# A minibinder against a PemK/MazF family toxin

The starting design was a 67-residue minibinder with an N-terminal strand and three helices. It sat against a type II toxin-antitoxin system PemK/MazF family toxin from the DPANN group.

Target sequence: MGGILKIASLINPLQKEIVLLPYPFSDLENRKVRPAIIISNNPFNKKSHDCIAIPMTSVIKEIPFSVLVSQQDLSAGKLLKISRVRVDKIFSVEKRLILKKVGILNNQAFEKIKLVLDKIF

Starting binder: NEIEFESTEEEDRILRKAYARWQRENPGMPIDSLSDFILERAAGLADFPPDSPEAIAIRRVMKRYLQ

Predicted starting complex, target first:
């Protein structure tokens, strides 16, 4: 017999936070838990059922429209592996799917992401 | 608030053993919960070989949780 299912409380994400959430957008056949960066601003996040996020991957090789981030790019929390932020894979996600907050980017790292967004839009 | 995953007795035994081993090998780290241990490994941060009992257990637990 397995354990007891508990439902986590709704997490309210803040801009620049790194969160874990399930999403099917990757190269994968099944839904997986993956890190993502919240880019929607705090008033949007508070008001909406959704937030806007950019997925992260542990692929180190250079990929167009991506930003490499490491522990030094966080102002708080822990980044388990050096990661690439795939700015080209921006997506909307329901806040209720957020499983855990793992950290928050410093302003300098977040500005780099916004610069890449400017190149796409 | 802590997530508790459904697991079989074998999955629970495998994952608790792996978690206990991790805690012994990392005594200076803040103690995460078992659920956080599972989530971090599921998020592609796991060091388990893909065919290992641990990786199989994590995939089954996560598939069950995510549908």
């Amino acid at each position: 017999m397995g354990g007891i299912l508990k439902i986590a409380s709704l997490i309210n994400p803040l801009q620049k936070e790194i969160v874990l959430l399930p999403y099917p957008f990757s190269d994968l056949e099944n839904r997986k838990v993956r890190p993502a960066i919240i880019i929607s601003n705090n008033p949007f996040n508070k008001k909406s059922h959704d937030c806007i996020a950019i997925p992260m991957t542990s692929v180190i090789k250079e990929i167009p429209f991506s930003v490499l981030v490491s522990q030094q790019d966080l102002s708080a929390g822990k980044l388990l592996k050096i990661s690439r932020v795939r700015v080209d894979k921006i997506f909307s996600v329901e806040k209720r799917l957020i499983l855990k907050k793992v950290g928050i980017l410093n302003n300098q790292a977040f500005e780099k992401i916004k610069l890449v967004l400017d190149k796409i839009f | 608030n802590e997530i508790e995953f459904e697991s079989t007795e074998e999955e629970d035994r495998i994952l608790r053993k792996a978690y206990a081993r991790w805690q012994r090998e990392n005594p200076g780290m803040p103690i995460d919960s078992l659920s956080d241990f599972i989530l971090e490994r599921a998020a592609g941060l796991a060091d388990f070989p893909p065919d290992s009992p641990e990786a199989i257990a994590i995939r089954r637990v996560m598939k069950r949780y995510l549908q």

Helix 2 supplied much of the contact: Leu39, Glu40 and Ala43 lay against target Leu99, Leu80, Leu20 and Val33, and Asp36 formed a salt bridge with target Lys100. The strand met the target's N-terminal segment, while Tyr65 and Leu66 of helix 3 reached target Leu99, Pro22 and Arg31. All structures and binding outcomes here were computed predictions, not measurements.

Each design was made from the template, meaning the best design so far. Mutations always refer to the binder.

## The face of helix 2

Phe5Ser + Ala43Ile was predicted to be deleterious, and the binder could not be placed reliably. Phe5 had made no lasting target contact, whereas Ala43 had rested on target Leu20 and Val33. Isoleucine may have crowded that spot, but either mutation could have been responsible.

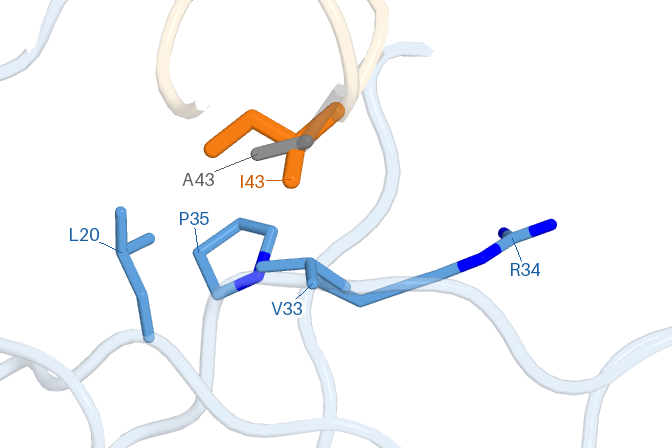
Ala43Ile overlaid on the template's pose, with the old side chain gray, the new one orange, and target Leu20, Val33, Arg34 and Pro35 blue. In every panel, a dashed line is a polar contact in that particular model; the text follows the consensus of the predictions, so the two can differ.

Glu40Phe reduced predicted binding. The glutamate had leaned on target Leu80, and its replacement left no dependable pose. With target Lys78 and Lys100 nearby, an acid probably suited the site better than a nonpolar ring.

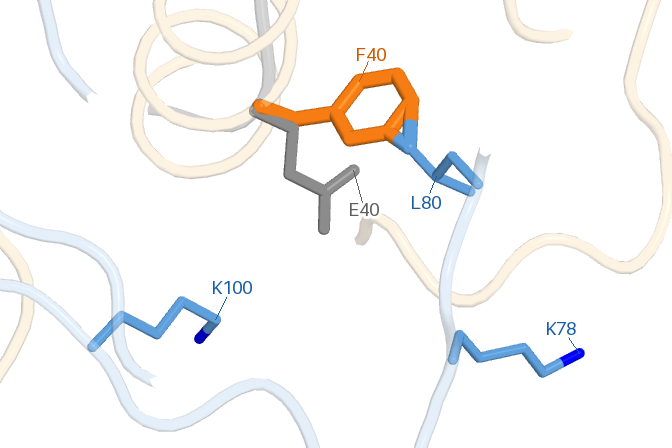
Glu40Phe beside target Lys78, Leu80 and Lys100.

For Phe5Tyr + Leu39Tyr, the predicted effect was negative. Leu39, unlike Phe5, had been in steady contact, touching target Leu99; the mutant's placement was uncertain. Tyrosine might have been too bulky at 39, though the pair did not isolate this.

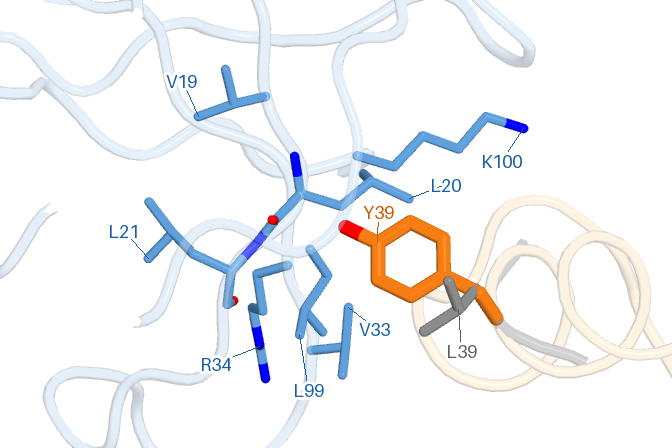
Leu39Tyr overlaid on the template's pose, near target Leu20, Val33, Leu99 and Lys100.

## The loop, the helices and the strand's end

Lys17Glu + Phe48Glu was predicted to be beneficial and became the template. Position 17 made no steady target contact before or after. In the loop, Glu48 formed a salt bridge with target Lys81, where phenylalanine had lacked a partner, and binder Ala46 gained a hydrogen bond to target Lys32. The charge pair offered a plausible explanation, but neither mutation was tested alone.

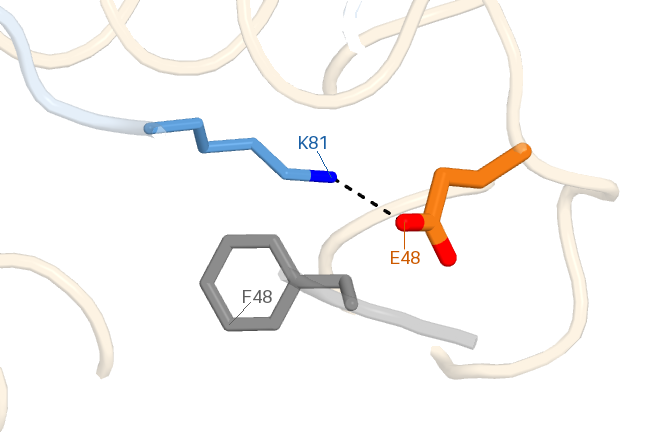
Phe48Glu beside target Lys81, with the earlier binder overlaid on the new pose.

Ser7Arg left predicted binding essentially unchanged. In this template serine only grazed target Ile4, and arginine found no lasting partner, so there seemed little to gain or lose. Ser7 was retained.

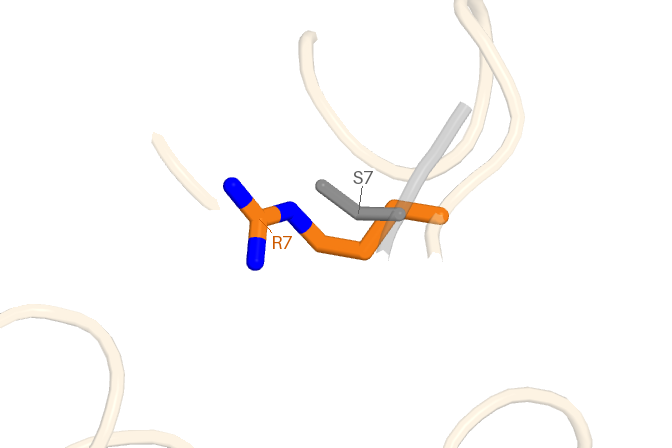
Ser7Arg, with no target residue close enough to draw.

The predicted effect of Asp36Lys + Glu40His was strongly negative. Both acids had formed salt bridges with target Lys100, and no convincing complex emerged without them. The pair probably exchanged attraction for repulsion by putting one lysine beside another.

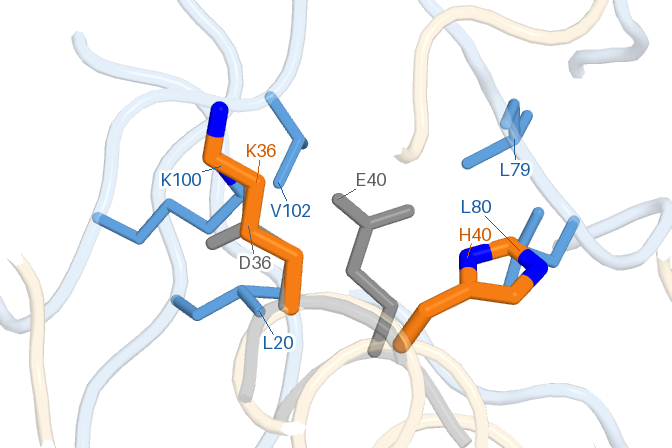
Asp36Lys + Glu40His overlaid on the template's pose, near target Leu20, Leu80 and Lys100.

Leu66Gln sharply reduced predicted binding and left the pose uncertain. Leucine had nestled against target Pro22 and Arg31, with its backbone hydrogen-bonded to the latter. Glutamine could offer the same backbone, which suggested that the nonpolar side chain mattered.

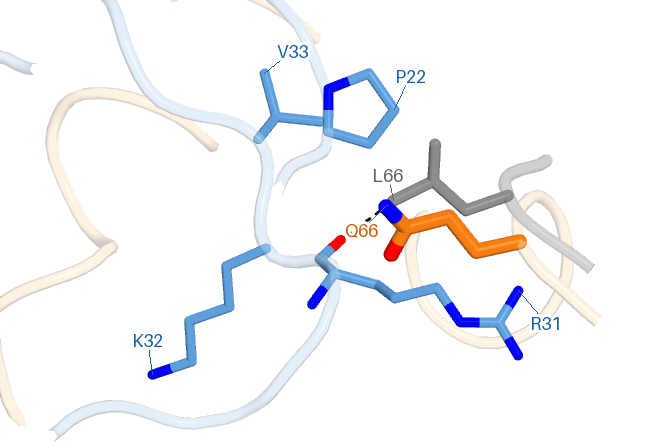
Leu66Gln beside target Pro22, Arg31, Lys32 and Val33.

Leu39Ala + Asp47Pro was predicted to be highly deleterious, with no reliable placement. Leu39 had contacted target Leu99 and Lys100, while Asp47 had made a salt bridge with target Arg34 and hydrogen bonds to Thr57 and the Ser58 backbone. Alanine's shorter reach and proline's lack of a carboxylate could each have been costly.

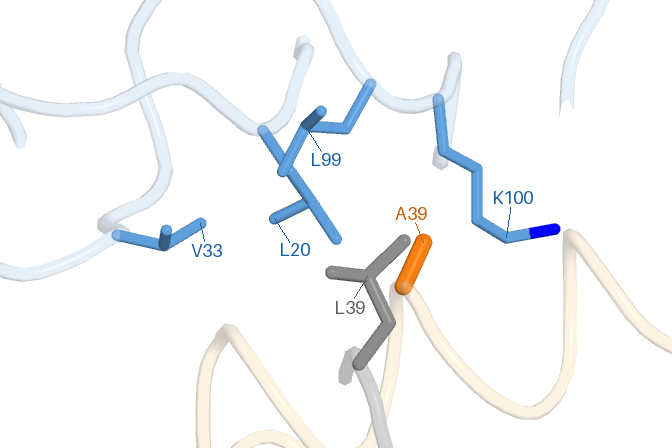
Leu39Ala among target Leu20, Val33, Leu99 and Lys100.

With Ser7Asp, predicted binding was reduced. Serine's faint contact with target Ile4 disappeared and the binder shifted: its Ser35 reached target Leu5 and Lys6, while its Leu66 stopped packing against target Arg31. Aspartate had no steady partner, so local contacts did not explain the result.

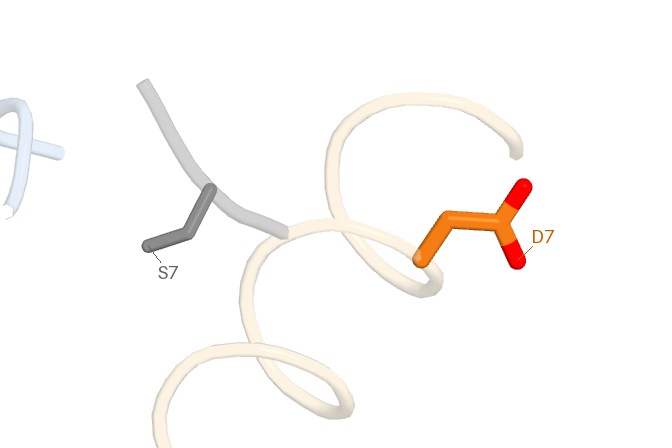
Ser7Asp, with the earlier binder overlaid on the new pose and no target residue near enough to draw.

## The strand and the helix tips

Glu4Tyr had a positive predicted effect and was carried forward. Glutamate had only brushed target Ile4 and Leu5; tyrosine lay against target Gly3 and hydrogen-bonded to the Gly2 and Gly3 backbone. Binder Asn1 and Ile3 also gained backbone hydrogen bonds with target Ala8 and Lys6. Glycine leaves its backbone accessible to a flat ring, which may have helped the two strands pair.

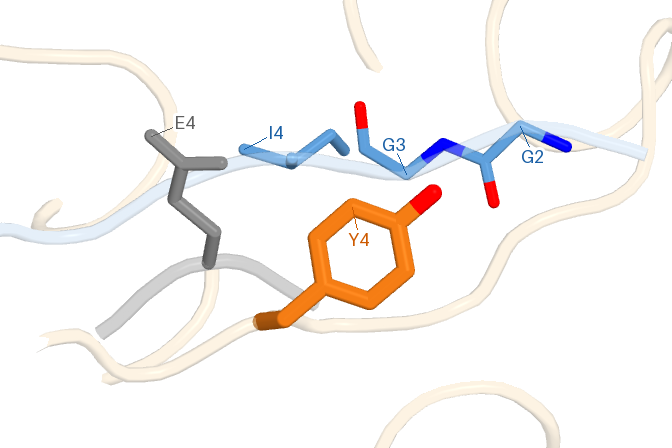
Glu4Tyr beside target Gly2, Gly3 and Ile4, with the earlier binder overlaid on the new pose.

Glu2Tyr + Leu66Glu greatly reduced predicted binding, and no trustworthy pose remained. Glu2 had touched target Leu5, and Leu66 had covered target Pro22 and Arg31 through Val33. The outcome echoed the earlier polar replacement at 66, although Tyr2 may have contributed.

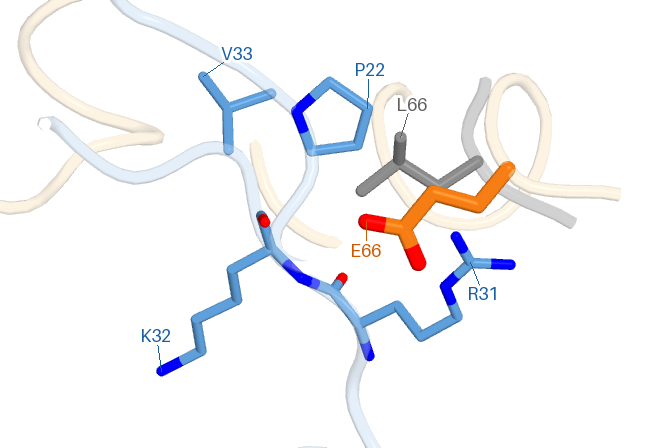
Leu66Glu beside target Pro22, Arg31, Lys32 and Val33.

Gly44Met improved predicted binding and joined the template. The backbone hydrogen bond to target Lys81 persisted, and the new side chain settled against target Leu80 and Lys81. Flexible methionine probably covered nonpolar surface that glycine had left open, and it generally favors helices more.

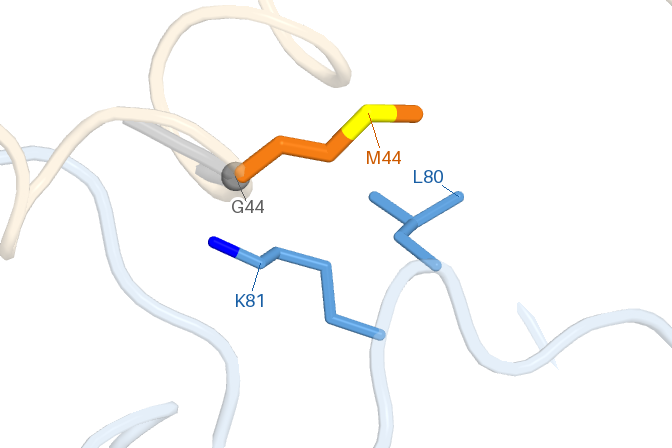
Gly44Met beside target Leu80 and Lys81.

Phe5Val was predicted to be deleterious. Its backbone partner changed from target Ile4 to Leu5, and that of binder Asn1 from target Ala8 to Leu10. The strands thus paired in a different register, suggesting that phenylalanine helped to position the binder's strand.

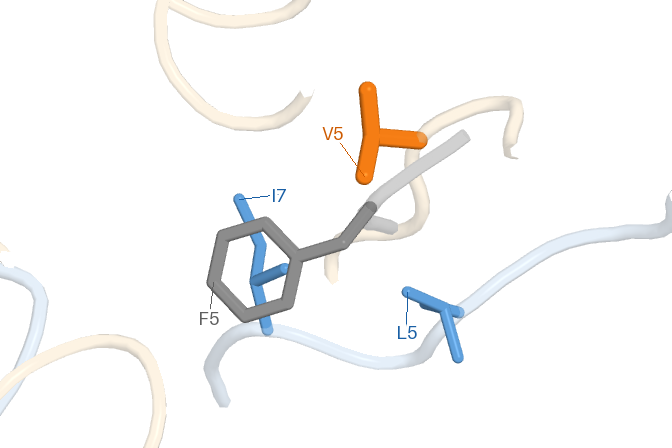
Phe5Val near target Leu5 and Ile7, with the earlier binder overlaid on the new pose.

## Helix 2 and the neighboring strand

For Leu39Trp, the predicted effect was strongly negative. Leucine had contacted target Lys6 and Leu99; tryptophan reached target Leu20, Val33, Leu99 and Lys100, but binder Asn1 and Tyr4 lost hydrogen bonds. The large ring apparently gained local contact at the expense of the strand.

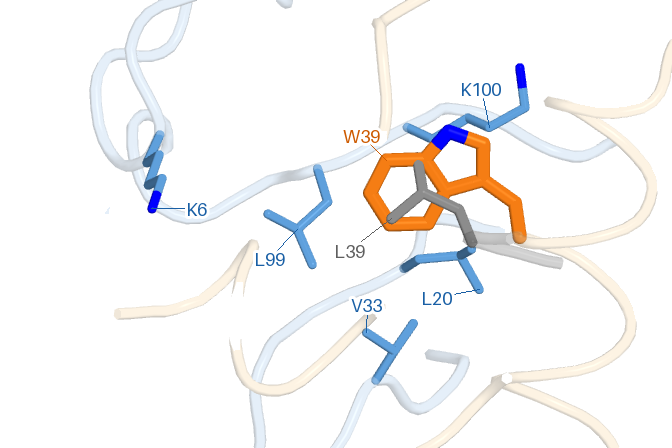
Leu39Trp among target Lys6, Leu20, Val33, Leu99 and Lys100.

Ala46Trp was predicted to be severely deleterious. Alanine had fitted against target Lys32 and Arg34, whereas tryptophan extended over target Arg34, Pro35, Met56 and Thr57. Binder Asp47 lost its salt bridge to target Arg34 and its hydrogen bonds to Thr57 and the Ser58 backbone, probably because the ring displaced it.

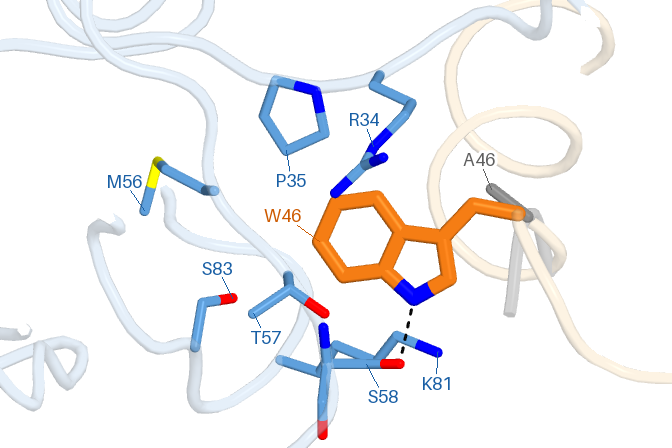
Ala46Trp near target Arg34, Pro35, Met56, Thr57 and Ser58.

Tyr4Gln reduced predicted binding. Glutamine merely skimmed target Ile4 and Leu5, giving up the hydrogen bonds to Gly2 and Gly3, and backbone pairing at binder Asn1 and Ile3 was lost. Like glutamate before it, this flexible polar residue seemed a poor substitute for the ring.

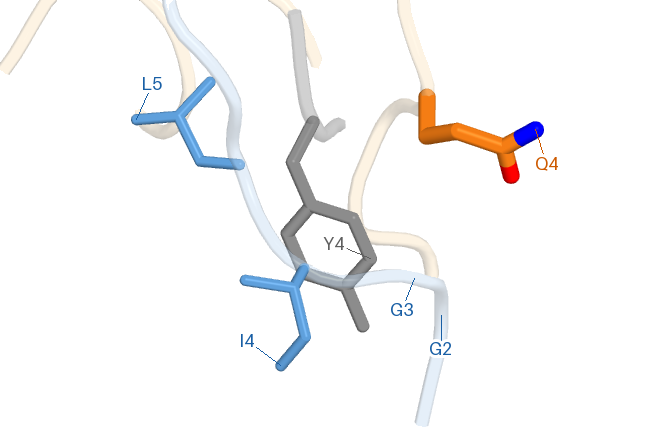
Tyr4Gln beside target Gly2, Gly3, Ile4 and Leu5.

Ile3Phe had a negative predicted effect. Phenylalanine kept isoleucine's contacts with target Lys6 and Leu99 and added Ala8, yet binder Tyr4 lost its hydrogen bond to target Gly3, and binder Thr8 left target Met1. The extra bulk may have disturbed the rest of the strand.

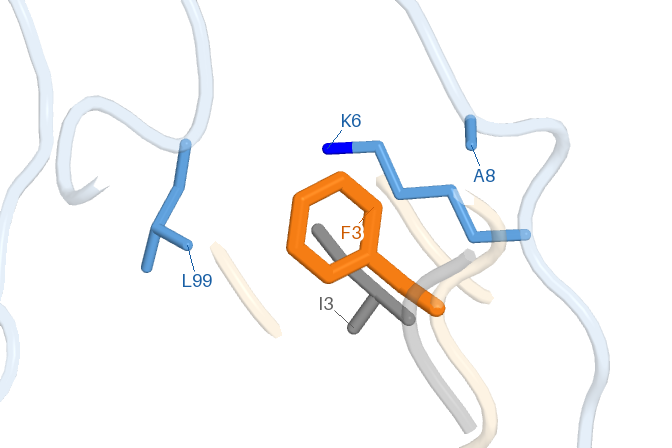
Ile3Phe beside target Lys6, Ala8 and Leu99.

With Asp36Trp + Tyr65Trp, predicted binding was greatly reduced. Trp36 still touched target Lys100 but could not replace the salt bridges to it and Lys6. Position 65 left target Leu99 for glancing contact with Leu5 and Val33, and some strand pairing disappeared. The cost could not be assigned to either mutation alone.

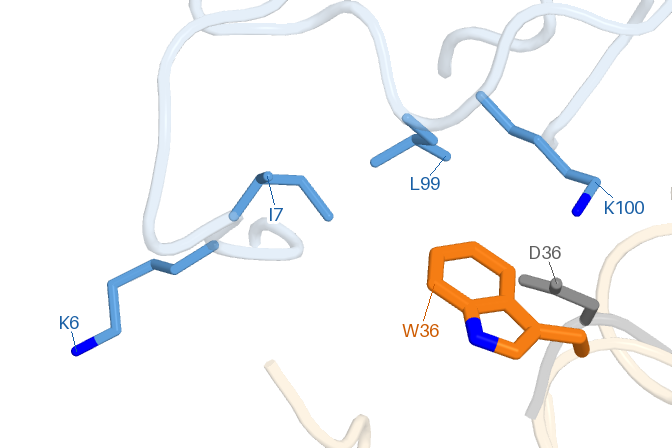
Asp36Trp near target Lys6, Ile7, Leu99 and Lys100.

Ser35Asp + Glu40Tyr was predicted to be strongly deleterious. Position 35 lost contact with target Lys6. Tyr40 lay against target Leu20, Leu80, Lys100 and Val102 but lacked glutamate's salt bridges to Lys78 and Lys100. The binder shifted and its strand partly unpaired. This fitted a preference for acid at 40, though Asp35 may have shared the blame.

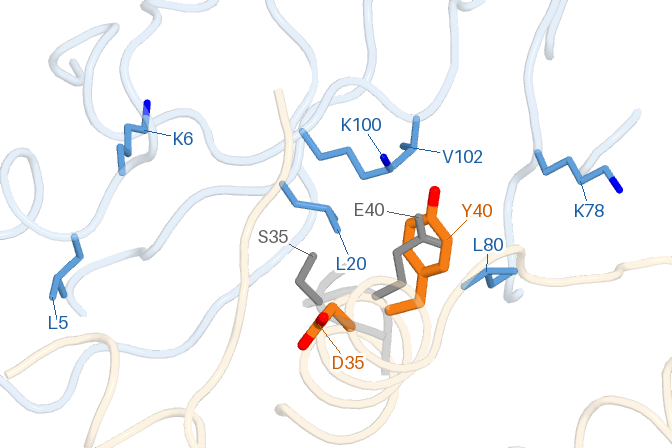
Ser35Asp + Glu40Tyr near target Lys6, Leu20, Lys78, Leu80 and Lys100.

## The whole interface

The best design carried Glu4Tyr + Lys17Glu + Gly44Met + Phe48Glu. Its predicted binding was greatly improved over the start, and its interface was modeled with confidence.

Final binder: NEIYFESTEEEDRILREAYARWQRENPGMPIDSLSDFILERAAMLADEPPDSPEAIAIRRVMKRYLQ

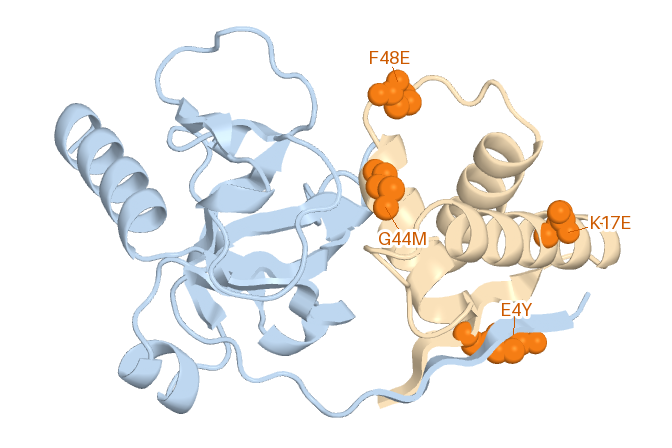
The final complex, with the target pale blue, the binder pale orange, and side chains that differ from the start as orange spheres.

The predictions favored a binder strand paired with target Gly2 through Ala8, with isoleucine at 3, tyrosine at 4 against the glycines, and phenylalanine at 5. They also favored acids facing the target's basic residues: Asp36 and Glu40 at target Lys6, Lys78 and Lys100, Asp47 at target Arg34, and Glu48 at target Lys81. Of these acids, only Glu40 was mutated alone.

Medium-sized nonpolar side chains were preferred for packing: Leu39 on target Leu99, Met44 on target Leu80 and Lys81, and Leu66 on target Pro22 and Arg31. Alanine suited position 46, and possibly 43. The models argued against removing the interface acids, placing aspartate at 7 or a polar residue at 66, and putting large rings at 3, 39 or 46, where added local contact came with lost hydrogen bonds elsewhere.